The target was a bacterial OmpA-like domain-containing protein with the sequence: MNQITKTLLLTALAAGLSSQAAARDVHHRWCAEEAPVAQPVVAAPQVERINLSADALFRFNQSDAADMLPEGKATLDRLAENLVSRQAHIDSIALTGHTDRLGSEQYNYNLGLRRAQTVKDYLQGKGVQAPISVASAGESQPVTTACTGTRATAALKACLQPDRRVTVDISGTAAQ

The starting design was a 74-residue minibinder with the sequence: QDDDDEYDEEELLRISRQLLANLKKASPNERPAIRKDIKRGYDTYPPKGRKAWRAEIRKSGLSDADIQELLKLL

Here is the predicted structure of the unmutated complex.
């Protein structure tokens, strides 16, 4: 694997693992009621995941802001408004680009990274000030399981569409 | 014929040039994986795209031995 893939896997794994590994803190509910000594209440990290279809955001195989579709811009505008409105409760945002498995592994990694970067730049331009990290999983985290074949036919591209996405992981303290 | 003959030429040029540059810089341990990725990308293209891929290999600046090894793999 190339050096970009190695760096991205470490970043994506850390973000994903922290959201799932936190489930083991269930035992903390026993300790707060007994003492006048305040123990720190460790708020569980709140990780909210949003999936953005790459095909809804960008023209075919594109990743630049100039190639964003009107519906994609509208989706990101609504997302940015939501994020800005609750910005005091957001610690960080992690954007991960995903592709289907067609073509080259290296190209798909780079396409995912470029798409995530474009979304970051767009959200920042709309006033999102929370720290945003970008990563790419390339083709390594598919959500489809029943698509077969190796040639990039129209039918296979349509079957693999759900894999073409940008995931948005929003970490922070619950506002409620 | 129709969908199978279509390909994105700009995409092909970006992929091929990046992978060939990576192969040039690669350590011996990295090279087999990069050649595999080159073949995988090549195999998704129709005949016109495959011809363009072979042209990029030949003008890549790789050694003649590396070029011949790639062309045999494809």
């Amino acid at each position: 694997m190339n050096q970009i893939t190695k760096t991205l896997l470490l970043t994506a794994l850390a973000a994903g693992l922290s959201s799932q590994a936190a489930a083991r803190d269930v035992h903390h509910r026993w300790c707060a009621e007994e003492a006048p000594v305040a123990q720190p209440v460790v708020a569980a990290p709140q990780v909210e995941r949003i999936n953005l279809s790459a095909d809804a955001l960008f023209r075919f195989n594109q990743s630049d802001a100039a190639d964003m579709l009107p519906e994609g811009k509208a989706t990101l505008d609504r997302l940015a408004e939501n994020l800005v409105s609750r910005q005091a409760h957001i610690d960080s945002i992690a954007l991960t680009g995903h592709t289907d498995r067609l073509g080259s592994e290296q190209y798909n990694y780079n396409l995912g990274l470029r798409r995530a970067q474009t979304v970051k730049d767009y959200l920042q331009g709309k006033g999102v000030q929370a720290p945003i990290s970008v990563a790419s999983a390339g083709e390594s985290q598919p959500v489809t399981t029943a698509c077969t074949g190796t040639r990039a036919t129209a039918a296979l591209k349509a079957c693999l569409q759900p894999d073409r996405r940008v995931t948005v992981d929003i970490s922070g303290t619950a506002a409620q | 014929q129709d969908d199978d003959d279509e390909y994105d030429e700009e995409e092909l040029l970006r992929i091929s040039r990046q992978l060939l540059a990576n192969l040039k810089k690669a350590s011996p341990n990295e090279r087999p994986a990069i050649r595999k990725d080159i073949k995988r990308g090549y195999d998704t293209y129709p005949p016109k795209g495959r011809k363009a891929w072979r042209a990029e290999i030949r003008k890549s600046g790789l050694s003649d031995a590396d070029i011949q090894e790639l062309l045999k793999l494809l």

The site centred on the target's Arg101 to Ser104 loop and the helix that follows from Glu105, with Asn61, Glu139 and Arg151 nearby. On binder helix 1, Glu11 and Ile15 rested against target Tyr107, Gln18 hydrogen-bonded to Asn110, and Leu19 lay against Gln106. On helix 2, Asp37 engaged target Ser104 to Gln106, and Arg40 formed a salt bridge with Glu139. All structures and effects described here were computed by a prediction model and may not correspond to real binding.

The first trial, Arg40Lys, was predicted to boost binding greatly. Lysine kept the salt bridge with target Glu139 and added hydrogen bonds to the backbone of Arg101 and Gly103. Its compact ammonium group probably fitted among the loop carbonyls better than the broad guanidinium of arginine. Binder Arg14 and Asn22 also gained hydrogen bonds to target Tyr107 and Gln106, respectively. This variant became the running best.

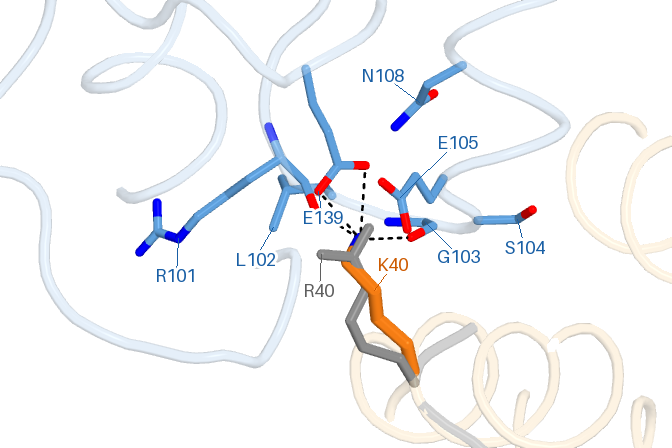
Arg40Lys is shown with target Arg101, Gly103 and Glu139, the old side chain in gray, the new one in orange and target residues in blue. In every panel, a dashed line is a polar contact in that particular model; a bond that most other predictions lack is treated as absent in the text.

Glu11Asn + Asp37Arg was far inferior by the score. No reliable complex was modelled, whereas Glu11 had previously hydrogen-bonded to target Asn61, and Asp37 to Ser104 and the backbone of Glu105 and Gln106. The exposed amides at the start of a helix suit a carboxylate better than an arginine, although the effects of the two substitutions could not be separated.

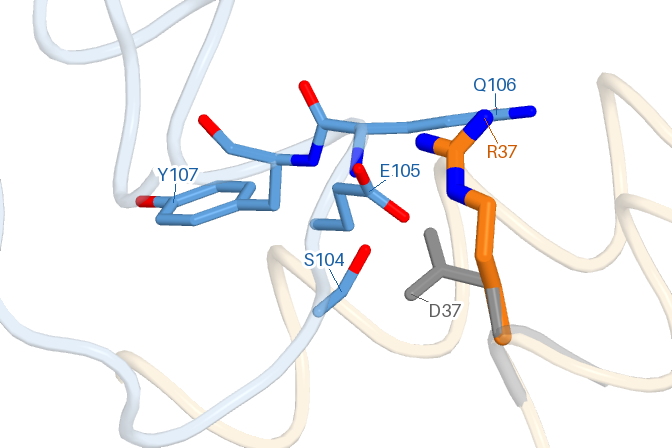
Asp37Arg is superimposed on the earlier pose beside target Ser104 to Tyr107.

With Ile15Glu + Asp37Glu, the modelled interaction became much weaker. Glu15 stayed against target Tyr107 and gained hydrogen bonds to Ser104, while Glu37 kept the backbone bonds but lost the one to Ser104. Binder Leu19 also left target Gln106. Either partial burial of a charge at position 15 or excess length at 37 could have been responsible.

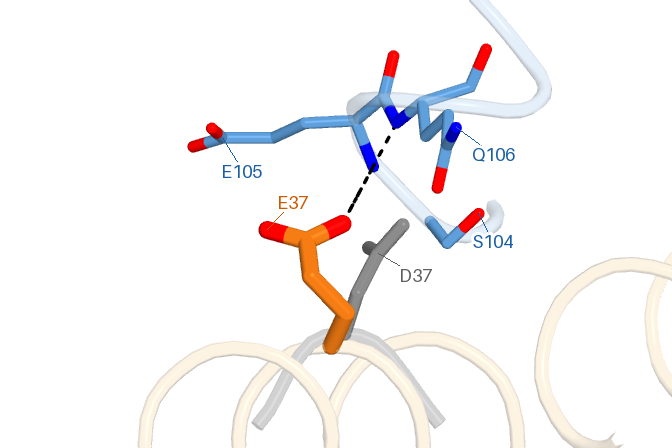
Asp37Glu appears with target Ser104, Glu105 and Gln106.

The predicted effect of Asp8Met, in a binder loop, was negative. Aspartate had only grazed target Asn61, whereas methionine lay against both Asn61 and Tyr107. Although binder Thr44 gained a hydrogen bond, Glu11, Arg14 and Asp37 lost theirs to target Asn61, Tyr107 and Ser104, and Arg14 approached the like-charged target Arg114. The new packing seemed to come at the expense of polar contacts.

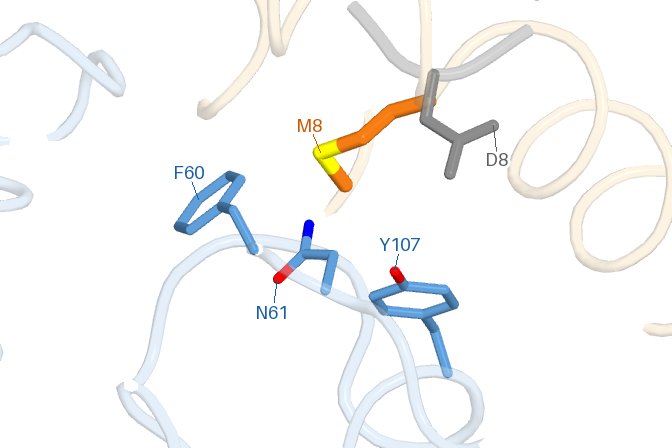
Asp8Met is shown near target Phe60, Asn61 and Tyr107, with the old binder superimposed on the new pose.

Glu10Pro + Gly41Asp was expected to enhance affinity substantially. Position 10, in helix 1, made no persistent target contact with either residue. On helix 2, Gly41 had scarcely reached target Gly103 and Ser104, but aspartate fitted against both and hydrogen-bonded to the Ser104 backbone. The contacts pointed to Asp41, though this trial alone could not assign the credit. Both substitutions joined Lys40 in the running best.

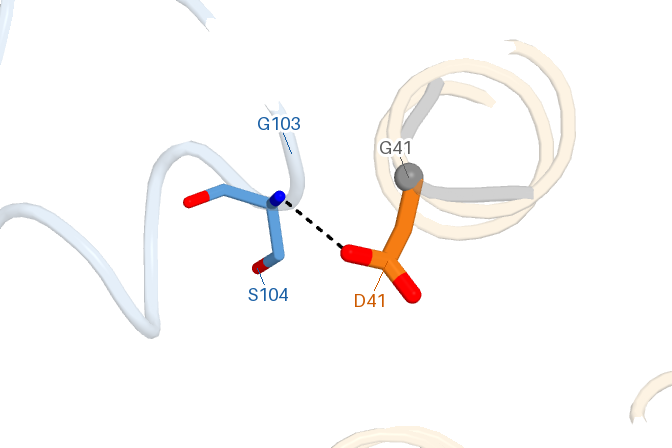
Gly41Asp is drawn beside target Gly103 and Ser104.

Ile15Gln + Asn22Glu was predicted to diminish binding sharply. Gln15 preserved the packing against target Tyr107 and added a hydrogen bond to it, but Glu22 lost the bond that asparagine had made to Gln106. That loss may have mattered, and new contacts from binder Thr44, Pro46 and Pro47 did not rescue the pair.

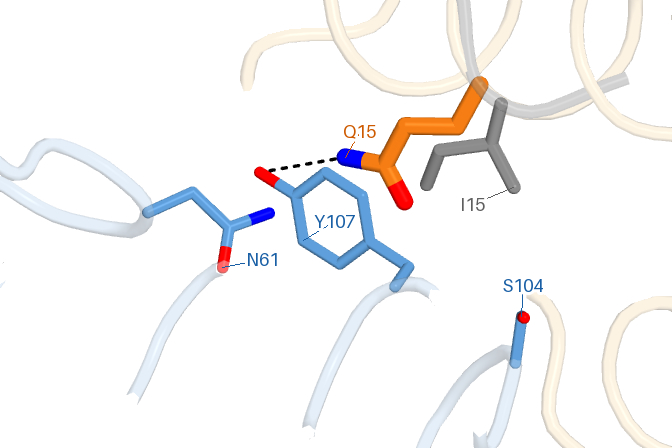
Ile15Gln appears with target Asn61, Ser104 and Tyr107.

A large reduction in affinity was expected for Glu11Lys + Leu19Phe. Lys11 lay against target Asn61 and Tyr107 without glutamate's hydrogen bond, while Phe19 touched Ser104 and Gln106 as leucine had. Binder Asn22 and Asp41 also lost their hydrogen bonds to the target, suggesting that the reversed charge, the bulkier ring or both had unsettled the helices.

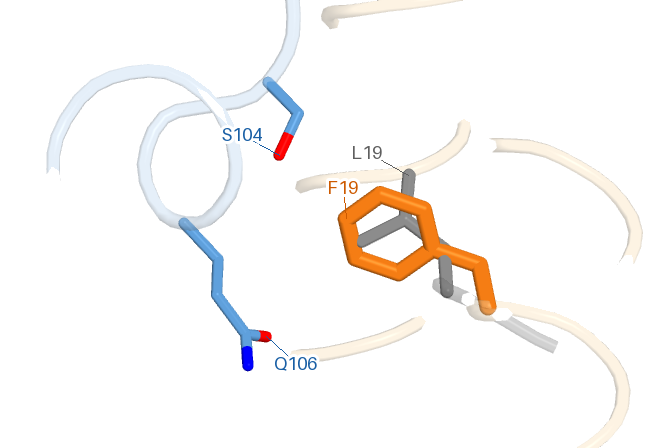
Leu19Phe is shown against target Ser104 and Gln106.

The reversion Asp41Gly had a strongly negative predicted effect. It removed the close packing against target Gly103 and Ser104 along with the backbone hydrogen bond. Because Pro10 remained, this trial indicated that the earlier gain had depended on the aspartate.

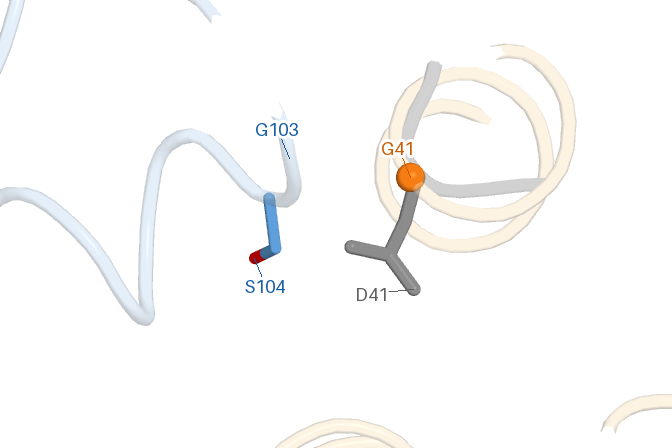
Asp41Gly is drawn with target Gly103 and Ser104.

By the score, Glu11Ser + Ile34Ala was markedly inferior. The binder could not be placed with confidence, so there were no new contacts to interpret. Serine may have been too short to reach target Asn61. Ile34, on helix 2, had only brushed target Gln106 and might instead have supported the binder's own fold.

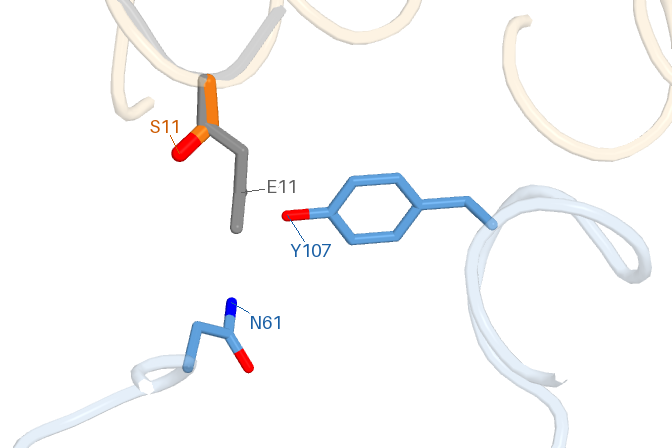
Glu11Ser is overlaid on the earlier pose near target Asn61 and Tyr107.

Tyr45Met made the modelled interaction much weaker. Both residues at this binder loop position made only marginal contact with target Arg151, so the contacts did not explain the result.

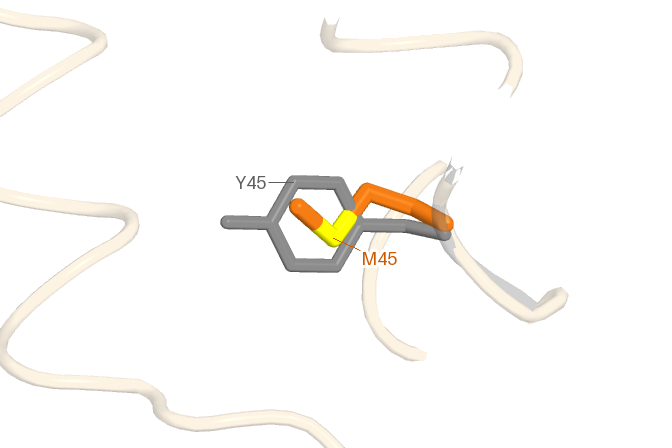
Tyr45Met is shown with no target residue near enough to draw.

Leu19Arg was expected to reduce affinity greatly. Leucine had covered target Ser104 and Gln106, whereas the arginine variant had no dependable binding geometry. A long, charged side chain was presumably hard to accommodate where a compact nonpolar one had fitted.

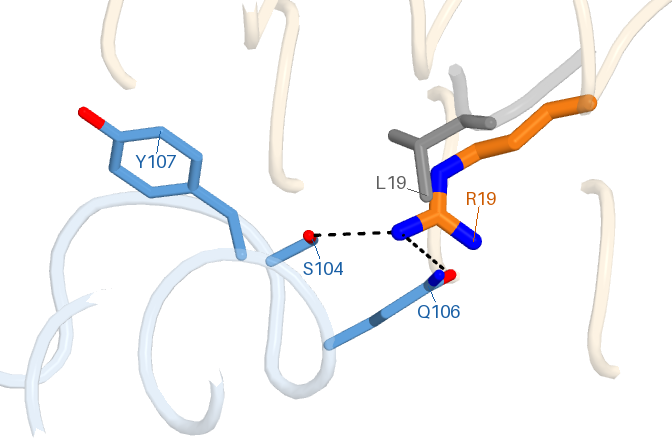
Leu19Arg appears beside target Ser104, Gln106 and Tyr107.

For Asp37His, the predicted effect was strongly negative. Aspartate's hydrogen bonds around target Ser104 to Gln106 gave way to an uncertain pose. Histidine is bulkier and lacks the negative charge, so the result supported the idea that a short carboxylate capped the target helix, despite the like charge of nearby Glu105.

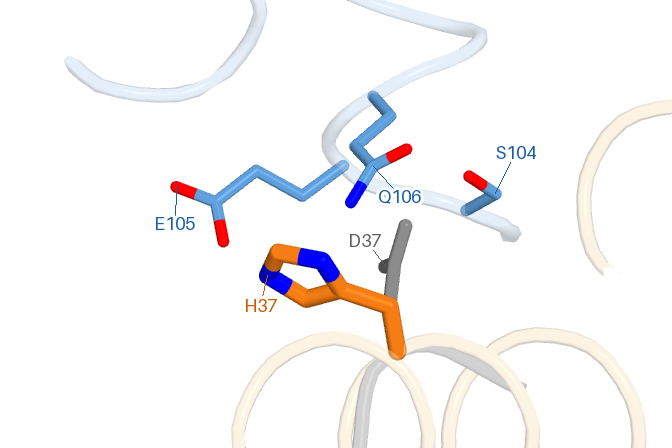
Asp37His is superimposed on the earlier pose with target Ser104, Glu105 and Gln106.

Asn22Tyr was predicted to diminish binding severely. Asparagine had hydrogen-bonded to target Gln106, and with tyrosine no convincing arrangement emerged. The large ring probably could not reproduce that short-range pairing of amides.

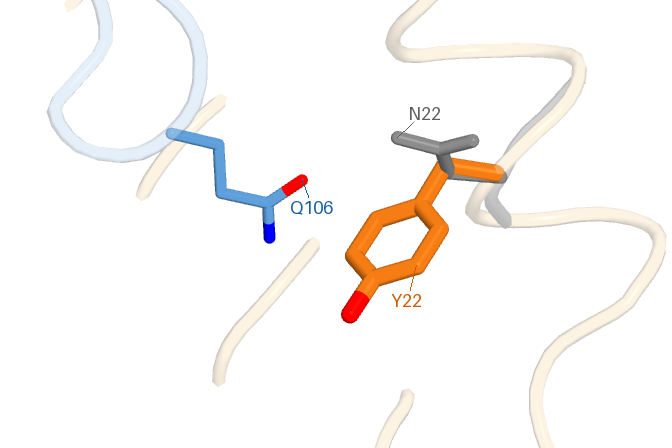
Asn22Tyr is overlaid on the earlier pose next to target Gln106.

On its own, Ile15Glu was far inferior by the score. Glutamate still lay against target Tyr107, but binder Asp37 lost its hydrogen bond to Ser104 and Asp41 its packing against Gly103. Added contacts from binder Lys40, Thr44 and Pro46 did not compensate. Shielding a carboxylate from water beside an aromatic ring was a plausible cost.

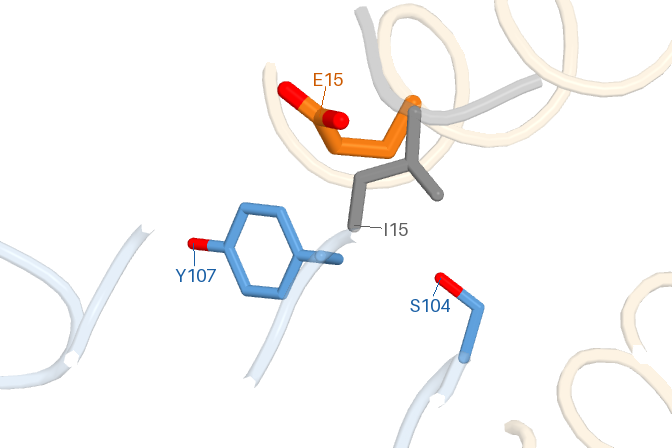
Ile15Glu is drawn with target Ser104 and Tyr107.

Ile15Tyr was expected to reduce affinity by a wide margin. Isoleucine's contact with target Tyr107 was not replaced by any reliably modelled interface, suggesting that there was too little room for a second ring.

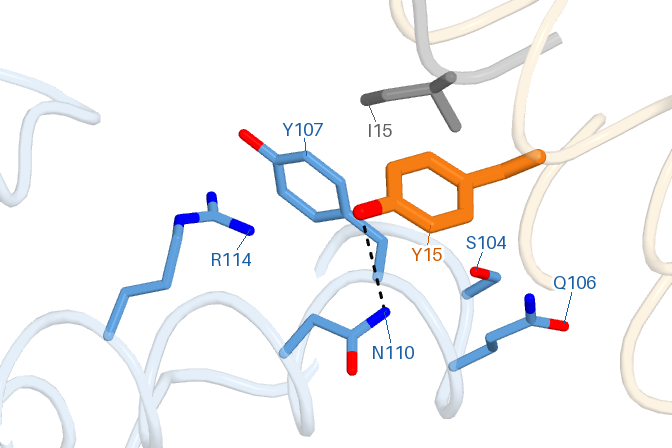
Ile15Tyr appears among target Ser104, Gln106, Tyr107, Asn110 and Arg114.

Ile15Gln + Asp41Gly left the modelled interaction essentially unchanged. Glycine again gave up the close contacts with target Gly103 and Ser104, but Gln15 now lay against both and hydrogen-bonded to the Ser104 backbone while still touching Tyr107. Binder Glu11, Arg14 and Gln18 also gained contacts, although Asp37 lost its bond to Ser104. Since Asp41Gly alone had been so costly, glutamine appeared to take over aspartate's role from the other helix. The running best was retained.

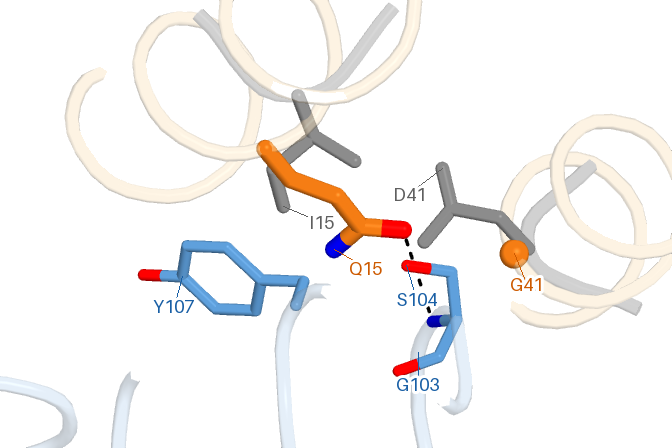
Ile15Gln + Asp41Gly is shown with target Gly103, Ser104 and Tyr107.

The predicted effect of Ala21Glu was roughly neutral. Neither residue at this helix 1 position made a lasting contact with the target, which probably explained the tolerance. The substitution was not carried forward.

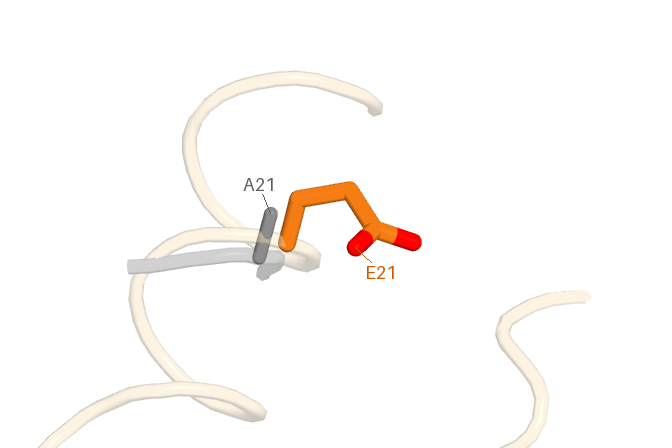
Ala21Glu is shown with no target residue close enough to include.

The best design overall carried Glu10Pro + Arg40Lys + Gly41Asp. It was far superior to the starting design by the score, and its interface was predicted with confidence. Its sequence was: QDDDDEYDEPELLRISRQLLANLKKASPNERPAIRKDIKKDYDTYPPKGRKAWRAEIRKSGLSDADIQELLKLL

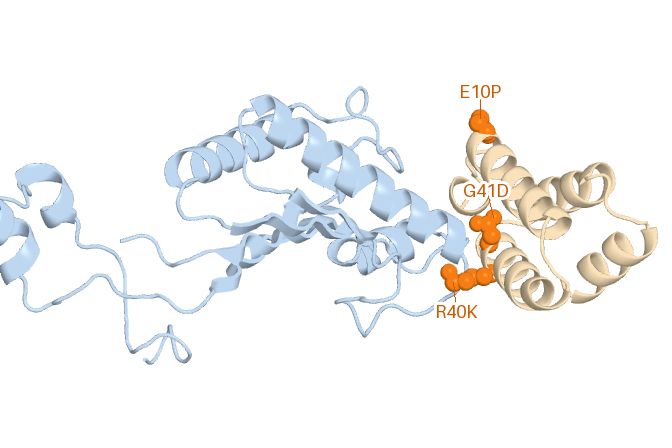
The whole final complex is shown with the target in pale blue, the binder in pale orange and the side chains that differ from the start as orange spheres.

Taken together, the predictions favored a binder that satisfied the exposed target backbone from Arg101 to Gln106. On helix 2, this meant lysine at 40 to link the loop carbonyls with target Glu139, aspartate at 37 to cap the target helix, and aspartate at 41 to bond to the Ser104 backbone. Glutamine at 15 offered an alternative route to that backbone when position 41 was glycine. Otherwise, helix 1 fared best with medium-sized aliphatic residues, Ile15 against target Tyr107 and Leu19 against Ser104 and Gln106. These were flanked by Asn22 bonding to target Gln106 and, on the less direct evidence of paired substitutions, Glu11 bonding to Asn61.

The predictions disfavored glutamate or tyrosine at 15, arginine at 19, tyrosine at 22, larger residues at 37, and methionine at 8 or 45. They gave no consistent reward for extra contacts, preferring side chains whose size and chemistry preserved the close fit around the target loop.